Mutating a nanobody against the protein component of bacterial ribonuclease P

The target was the protein component of bacterial ribonuclease P, the enzyme that trims the 5′ end of precursor tRNAs. Its binding site combined a hydrophobic patch, spread over strands, a helix and loops, with polar and basic residues. The binder was a nanobody, numbered sequentially here rather than by an antibody scheme. All structures and binding outcomes described here were computed, not measured in experiments.

Target sequence: MIGIKVKGSFRFTKKQRITYPQDFRRVMKLGRRLSSQNFVLFLKRNDHLFHRLGVVIKKEIGPATFRNRMKRYLREFFRLHRHQIKGSYDIILMVKKGCSINRYQEAEEELKKLFVI

Starting nanobody: QVQLQESGGGLVQAGGSLRLSCAASGSTDDILSMGWYRQAPGKQRELVAHSNKLGFTRYADSVKGRFTISRDNAKNTVYLQMNSLKPEDTAVYYCNARTVSRRSGLINYWGQGTQVTVSS

Backbone model:
Amino acid sequence: MIGIKVKGSFRFTKKQRITYPQDFRRVMKLGRRLSSQNFVLFLKRNDHLFHRLGVVIKKEIGPATFRNRMKRYLREFFRLHRHQIKGSYDIILMVKKGCSINRYQEAEEELKKLFVI
Amino acid sequence: QVQLQESGGGLVQAGGSLRLSCAASGSTDDILSMGWYRQAPGKQRELVAHSNKLGFTRYADSVKGRFTISRDNAKNTVYLQMNSLKPEDTAVYYCNARTVSRRSGLINYWGQGTQVTVSS
Repeated sequence: MIGIKVKGSFRFTKKQRITYPQDFRRVMKLGRRLSSQNFVLFLKRNDHLFHRLGVVIKKEIGPATFRNRMKRYLREFFRLHRHQIKGSYDIILMVKKGCSINRYQEAEEELKKLFVI
Repeated sequence: QVQLQESGGGLVQAGGSLRLSCAASGSTDDILSMGWYRQAPGKQRELVAHSNKLGFTRYADSVKGRFTISRDNAKNTVYLQMNSLKPEDTAVYYCNARTVSRRSGLINYWGQGTQVTVSS
């Protein structure tokens, strides 16, 4: 008996996260990068046939509440928009010192321009 | 500050091709993406194509398959190859650069525009 449940295309699973430190180092050292006002994007092609997301937010960026909020914004953006990014990449988003983002919409607008979507 | 120099517009018959170029100078390290918008008389300016330094691209639906955007990152130059031109493509084409500014956030710079006219 086959139970197939169709979930929204925006589901974000654990396998879509970069977790190992060596993977972060590889993407940040060998990948390509592009900066916006509040973010640095690191990008390296992978062979998984899906994008993976890593988030880098150093403690100096702000209090834990701010850092956790930014993490949620970046993960929500990826969940909602990853299908608009062509290819298959390991994607690292780093929050820059002095980040002025206060709302998800501000993050979304900047990230859409960064990814040209 | 970023300055944009456009070239390549003109008059062409339907079915023909043109190649637009836009070279950026000034604070080019701040450029996030470059591309093209167009405006026909009596219409709003609309996106044609945009590209960033990493090669992500976006096209208006009306030009997909006919127009190709490309970049020469060393020259800070973006190109628009326009094939299979139609009279409906007649417009002023504006180069656009989106830049990062700490004080003002994302800032758009615009070229003066170049006329593309497609005759029957």

The starting nanobody served as the working design, against which mutants were compared until one replaced it. The first mutant carried K53M in CDR2, where Lys53 lay against target Leu34 and made a backbone hydrogen bond to target Arg32. The modelled interface deteriorated sharply, and no reliable pose was found. Methionine has the same backbone and a similar length, so lysine's charged tip may have mattered, although its contacts did not show why.

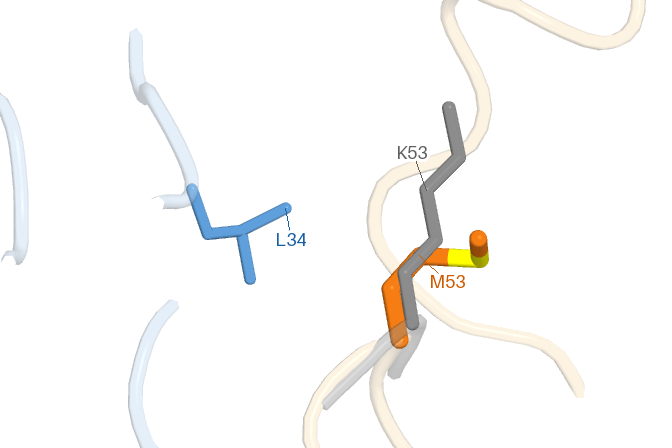
K53M beside target Leu34, with the old side chain in gray, the new one in orange and the target in blue. Dashes in these pictures mark polar contacts in a single prediction; some don't hold up in repeat predictions, and the text doesn't count them.

G105H altered a CDR3 glycine that only grazed target Gln37. The calculation strongly disfavored it and could not place the nanobody with confidence. The loop may have needed a backbone conformation easiest for glycine, or lacked room for a ring.

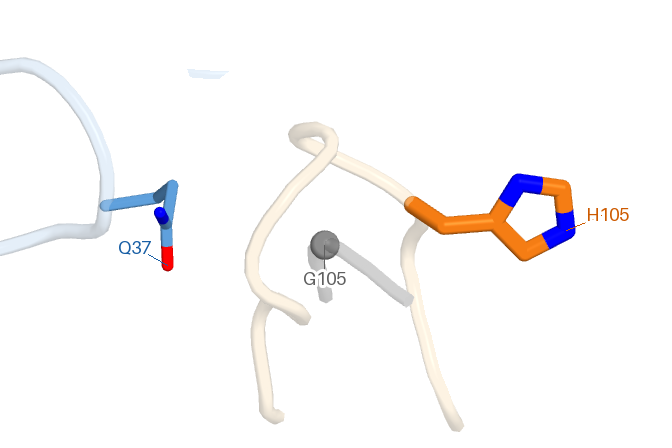
G105H near target Gln37.

The next mutant combined K53Q with R58A, both in CDR2. Lys53 contacted target Arg32 and Leu34, while Arg58 rested on target Ile117. This pair was expected to give a weaker binder. Gln53 only brushed Arg32 and Leu34, without the backbone hydrogen bond, and Ala58 touched target Val116 instead of Ile117. The looser contact at 53 was a plausible cause, but either mutation could have contributed.

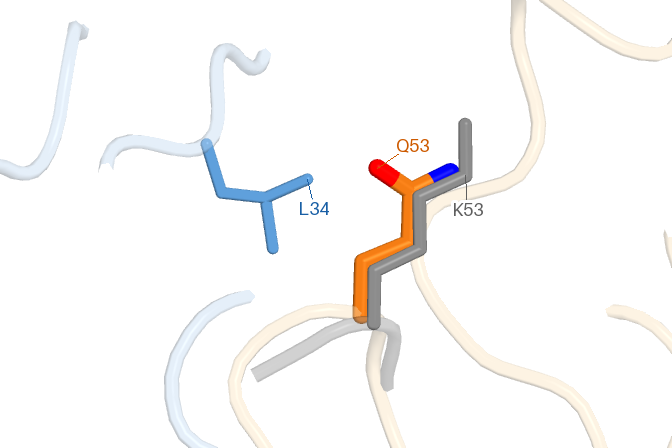
K53Q beside target Leu34.

L54I and V100L were also made together. Leu54 in CDR2 sat among target Arg32, Arg33, Leu34, Leu41 and Leu43, with a backbone hydrogen bond to Arg32, and Val100 in CDR3 met target Ser36 and Gln37. The predicted effect was strongly negative, leaving no dependable pose. Isoleucine branches closer to the backbone than leucine, and leucine reaches farther than valine, so either could have spoiled a close fit.

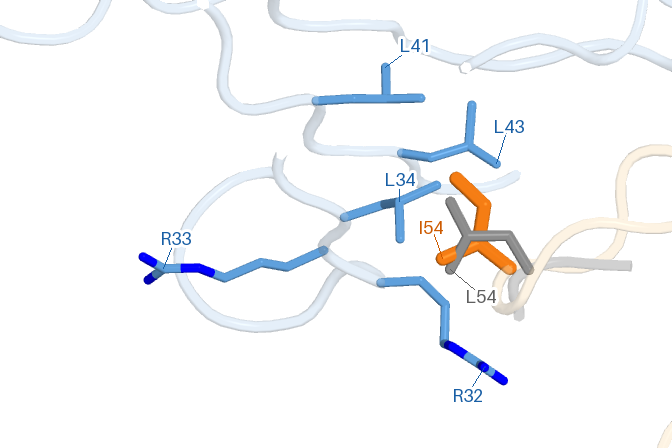
L54I among target Arg32, Arg33, Leu34, Leu41 and Leu43.

F56T replaced a CDR2 ring that lay on target Leu43, Ile85, Tyr89, Phe115 and Val116. It was predicted to destabilize the complex severely, and the binding mode became uncertain. Threonine, short and partly polar, probably left much of this hydrophobic patch uncovered.

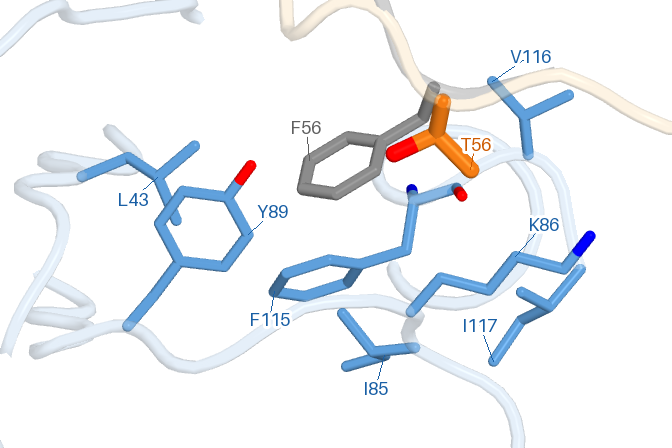
F56T laid onto the earlier design's pose, near target Leu43, Ile85, Tyr89, Phe115 and Val116.

In CDR1, L32P changed a leucine that nestled against target Leu34, Lys113 and Leu114. The mutant was expected to be a far weaker binder and had no convincing pose. Proline lacks leucine's reach and constrains the backbone, either of which could have disrupted the packing.

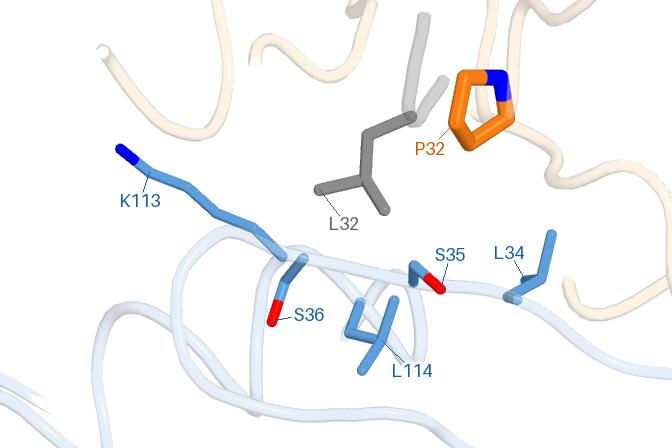
L32P near target Leu34, Lys113 and Leu114.

L32Y put an aromatic ring in place of the same leucine and its contacts with target Leu34, Lys113 and Leu114. The modelled interface deteriorated greatly, with no trustworthy arrangement of the two proteins. Together, the proline and tyrosine results suggested a space suited to a medium-sized aliphatic side chain.

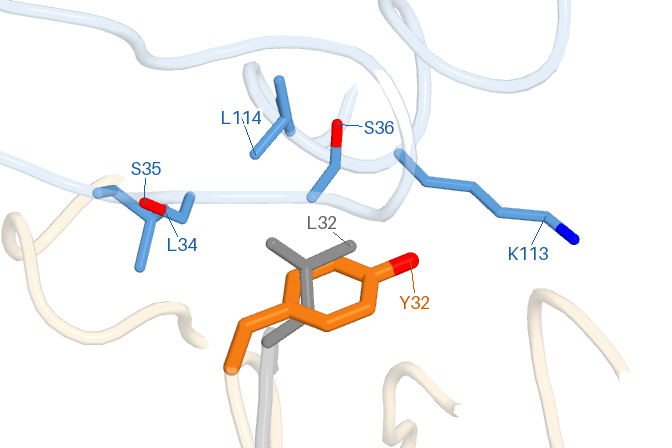
L32Y near target Leu34, Lys113 and Leu114.

F56V returned to the phenylalanine on the patch around target Leu43, Tyr89 and Phe115. It was heavily disfavored by the calculation, which produced no reliable pose. Valine is wholly nonpolar, so polarity alone was unlikely to explain the threonine result. Both residues are short and branch at the β-carbon, and both probably fell short of the patch.

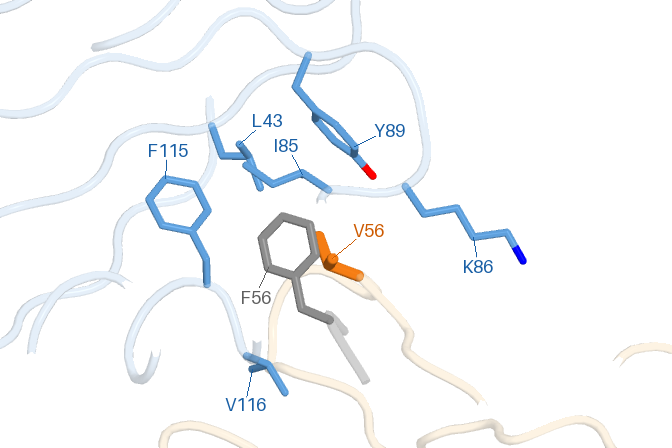
F56V near target Leu43, Ile85, Tyr89, Phe115 and Val116.

Another mutant paired R58Y with V100L, changing the arginine on target Ile117 and the valine against target Ser36 and Gln37. The predicted effect was large and negative, and the complex could not be modelled with confidence. V100L had now appeared in two strongly disfavored mutants, which made it suspect, but it was never tested alone and the tyrosine could also have been responsible.

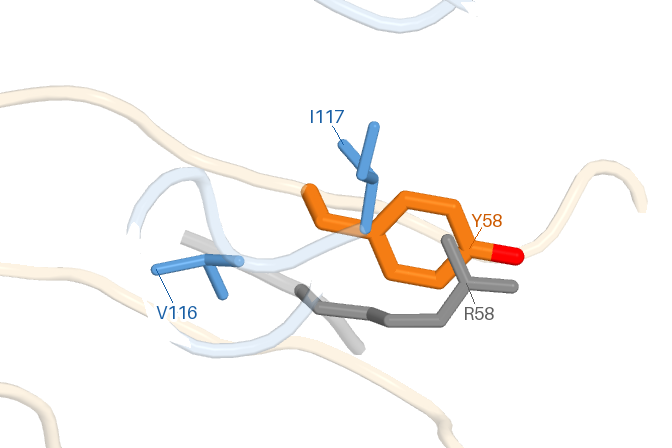
R58Y near target Val116 and Ile117.

R58K exchanged the arginine on target Ile117 for the other long, basic residue. The modelled interface improved, and this mutant became the working design. Lys58 made only light contact with target Val116 and Ile117, so added packing did not explain the gain. Its smaller charged group may have been easier to accommodate beside these nonpolar residues.

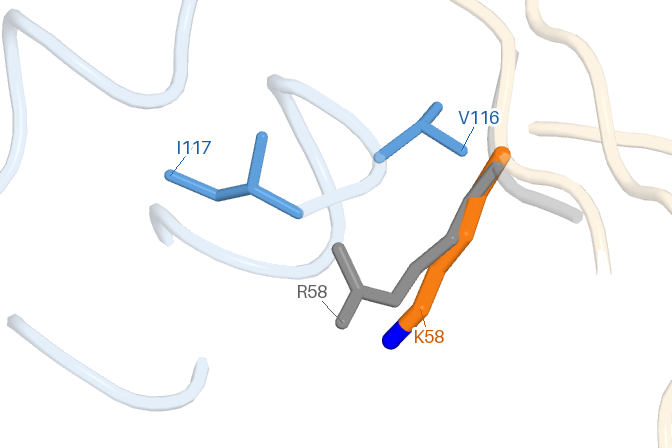
R58K near target Val116 and Ile117.

R98F was made on this new background, where Arg98 of CDR3 lay close to the like charge of target Lys113. The mutation was predicted to destabilize the complex and was discarded. Phe98 did pack against Lys113, and the apparent repulsion was gone, so the contacts did not account for the result. The arginine may have helped to shape its own loop.

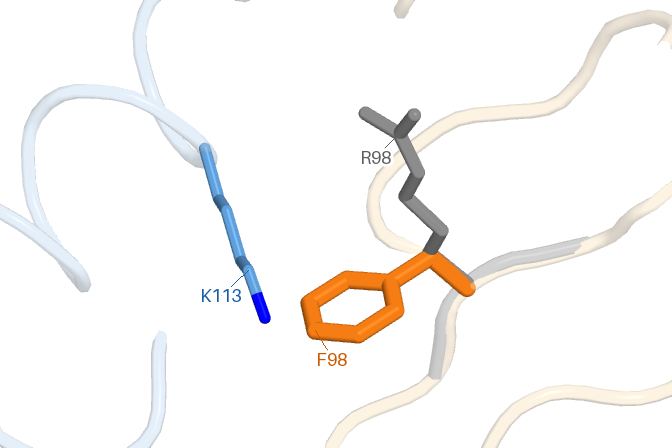
R98F beside target Lys113.

L106I altered a CDR3 leucine that leaned on target Lys113. The calculation favored it, and it joined R58K in the working design. Ile106 kept the Lys113 contact, presumably along the nonpolar stem of the lysine. Elsewhere, nanobody Leu54 recovered its backbone hydrogen bond to target Arg32, present at the start but missing from the preceding working design. The new branching may have subtly reseated the nanobody.

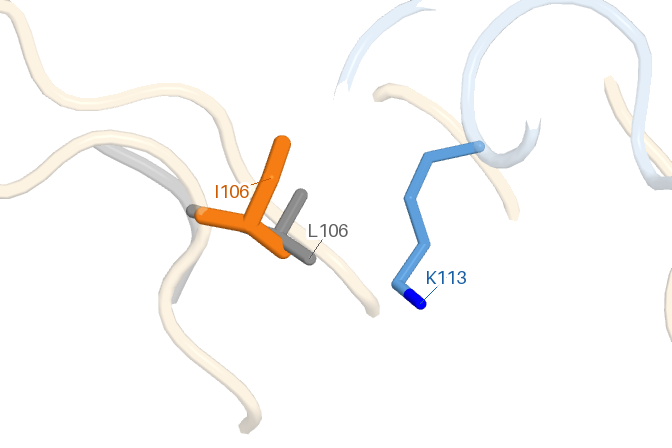
L106I beside target Lys113.

S51Y enlarged a CDR2 serine that scarcely reached target Val116. A much weaker binder was expected. Tyr51 made the same marginal contact, which left the loss unexplained at the interface. The rigid ring may have crowded the nanobody's own neighboring residues.

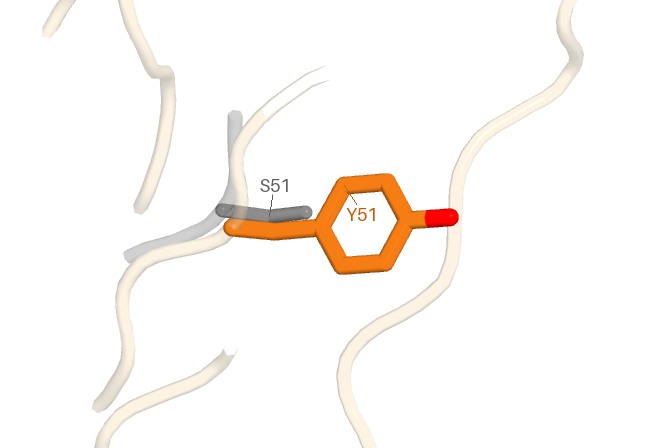
S51Y, with no target residue close enough to be drawn.

S33N changed a CDR1 serine that also just skimmed target Val116. The predicted effect was essentially neutral, and the working design stayed as it was. Asn33 formed a hydrogen bond to the backbone of target Lys113, but nanobody Arg102 lost its backbone hydrogen bond to target Gln37. The gain and loss may have offset each other.

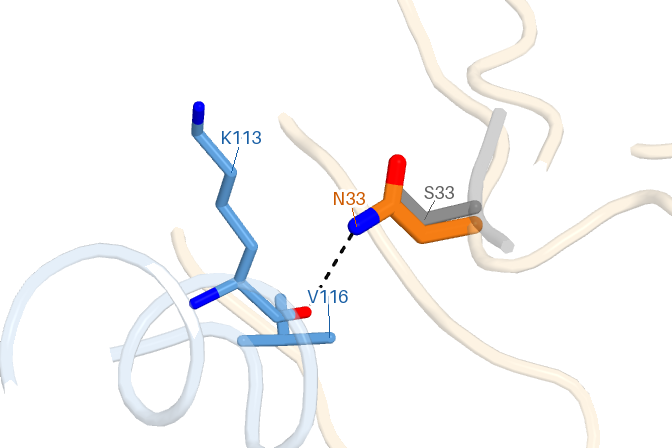
S33N near target Lys113 and Val116.

L54W replaced the leucine that packed against target Arg32, Leu34, Leu41 and Leu43 and was hydrogen-bonded through its backbone to Arg32. It was predicted to destabilize the complex greatly, and no credible pose emerged. Tryptophan was probably too bulky here. With the earlier mutant containing L54I, this hinted that the site selected for shape as well as hydrophobicity.

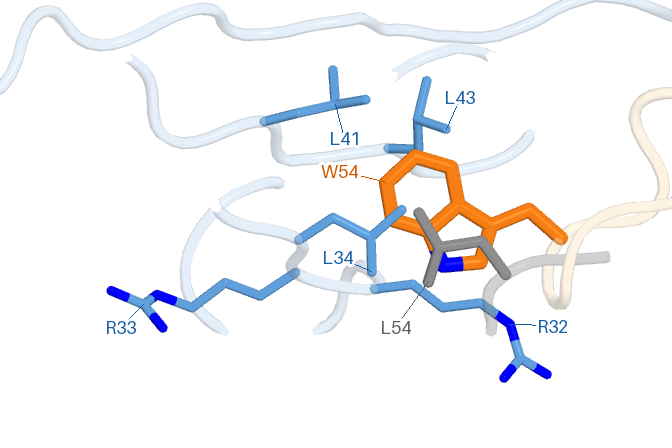
L54W among target Arg32, Arg33, Leu34, Leu41 and Leu43.

S51Q revisited the serine at the fringe of target Val116. The modelled interface was about as good as before, and the mutation was not kept. Gln51 still made only glancing contact with Val116. A flexible side chain apparently fitted where tyrosine's ring had not, but added nothing.

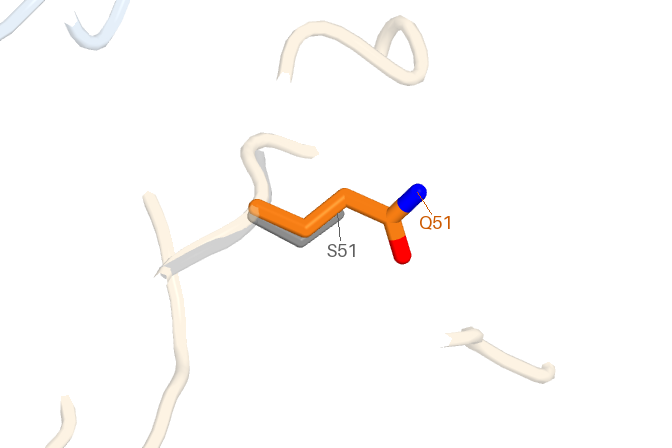
S51Q, with no target residue close enough to be drawn.

F56L was combined with T99V. Phe56 covered target Leu43, Ile85, Tyr89, Phe115 and Val116, whereas Thr99 in CDR3 had no consistent contact with the target. This mutant was expected to be a stronger binder and became the working design. Leu56 retained Leu43, Tyr89 and Phe115 while giving up Ile85 and Val116, and Val99 likewise made no steady contact. Leucine branches at the γ-carbon, as phenylalanine does, and probably reached the heart of the patch where threonine and valine could not. Val99 may have acted through loop shape, however, so neither mutation could be credited alone.

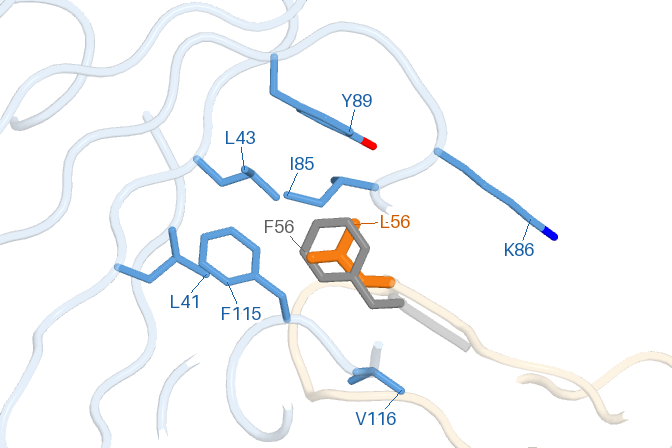
F56L near target Leu43, Ile85, Tyr89, Phe115 and Val116.

That mutant, carrying F56L, R58K, T99V and L106I, was the best design overall. The calculation favored it greatly over the starting nanobody and modelled its interface with confidence.

Final nanobody: QVQLQESGGGLVQAGGSLRLSCAASGSTDDILSMGWYRQAPGKQRELVAHSNKLGLTKYADSVKGRFTISRDNAKNTVYLQMNSLKPEDTAVYYCNARVVSRRSGIINYWGQGTQVTVSS

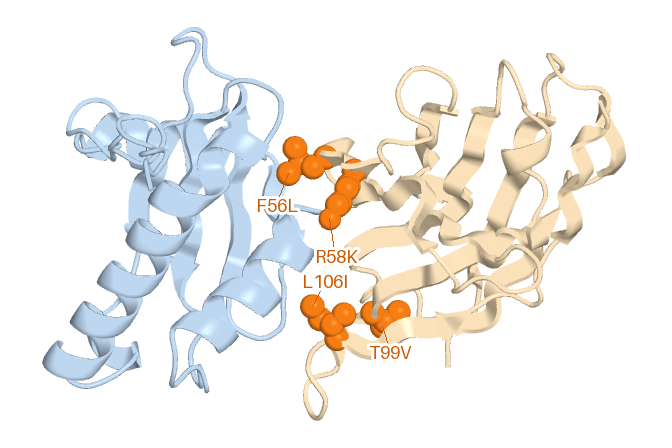
The whole final complex, with the target in pale blue, the nanobody in pale orange and side chains that differ from the start as orange spheres.

For this target, the predictions favored well-fitted aliphatic side chains at three nanobody positions: Leu32 against target Leu34, Lys113 and Leu114; Leu54 against the target's strand residues Arg32 to Leu34, Leu41 and Leu43; and Leu56 against target Leu43, Tyr89 and Phe115, where phenylalanine also served. Around these, lysine was preferred at 53 and 58, and isoleucine at 106 against target Lys113. Hydrogen bonds in the final model ran from nanobody Asn52, never varied, to the backbone of target Leu114, and from the backbones of Lys53 and Arg102 to target Arg32 and Gln37, respectively. The predictions supported keeping the nanobody's Arg98, Gly105 and, less certainly, Val100. They argued against short β-branched residues at 56, proline at 32, methionine at 53, and bulky rings at 32, 51, 54, 98 and 105. The changes that the predictions favored all stayed fairly close to the original residue's size and shape.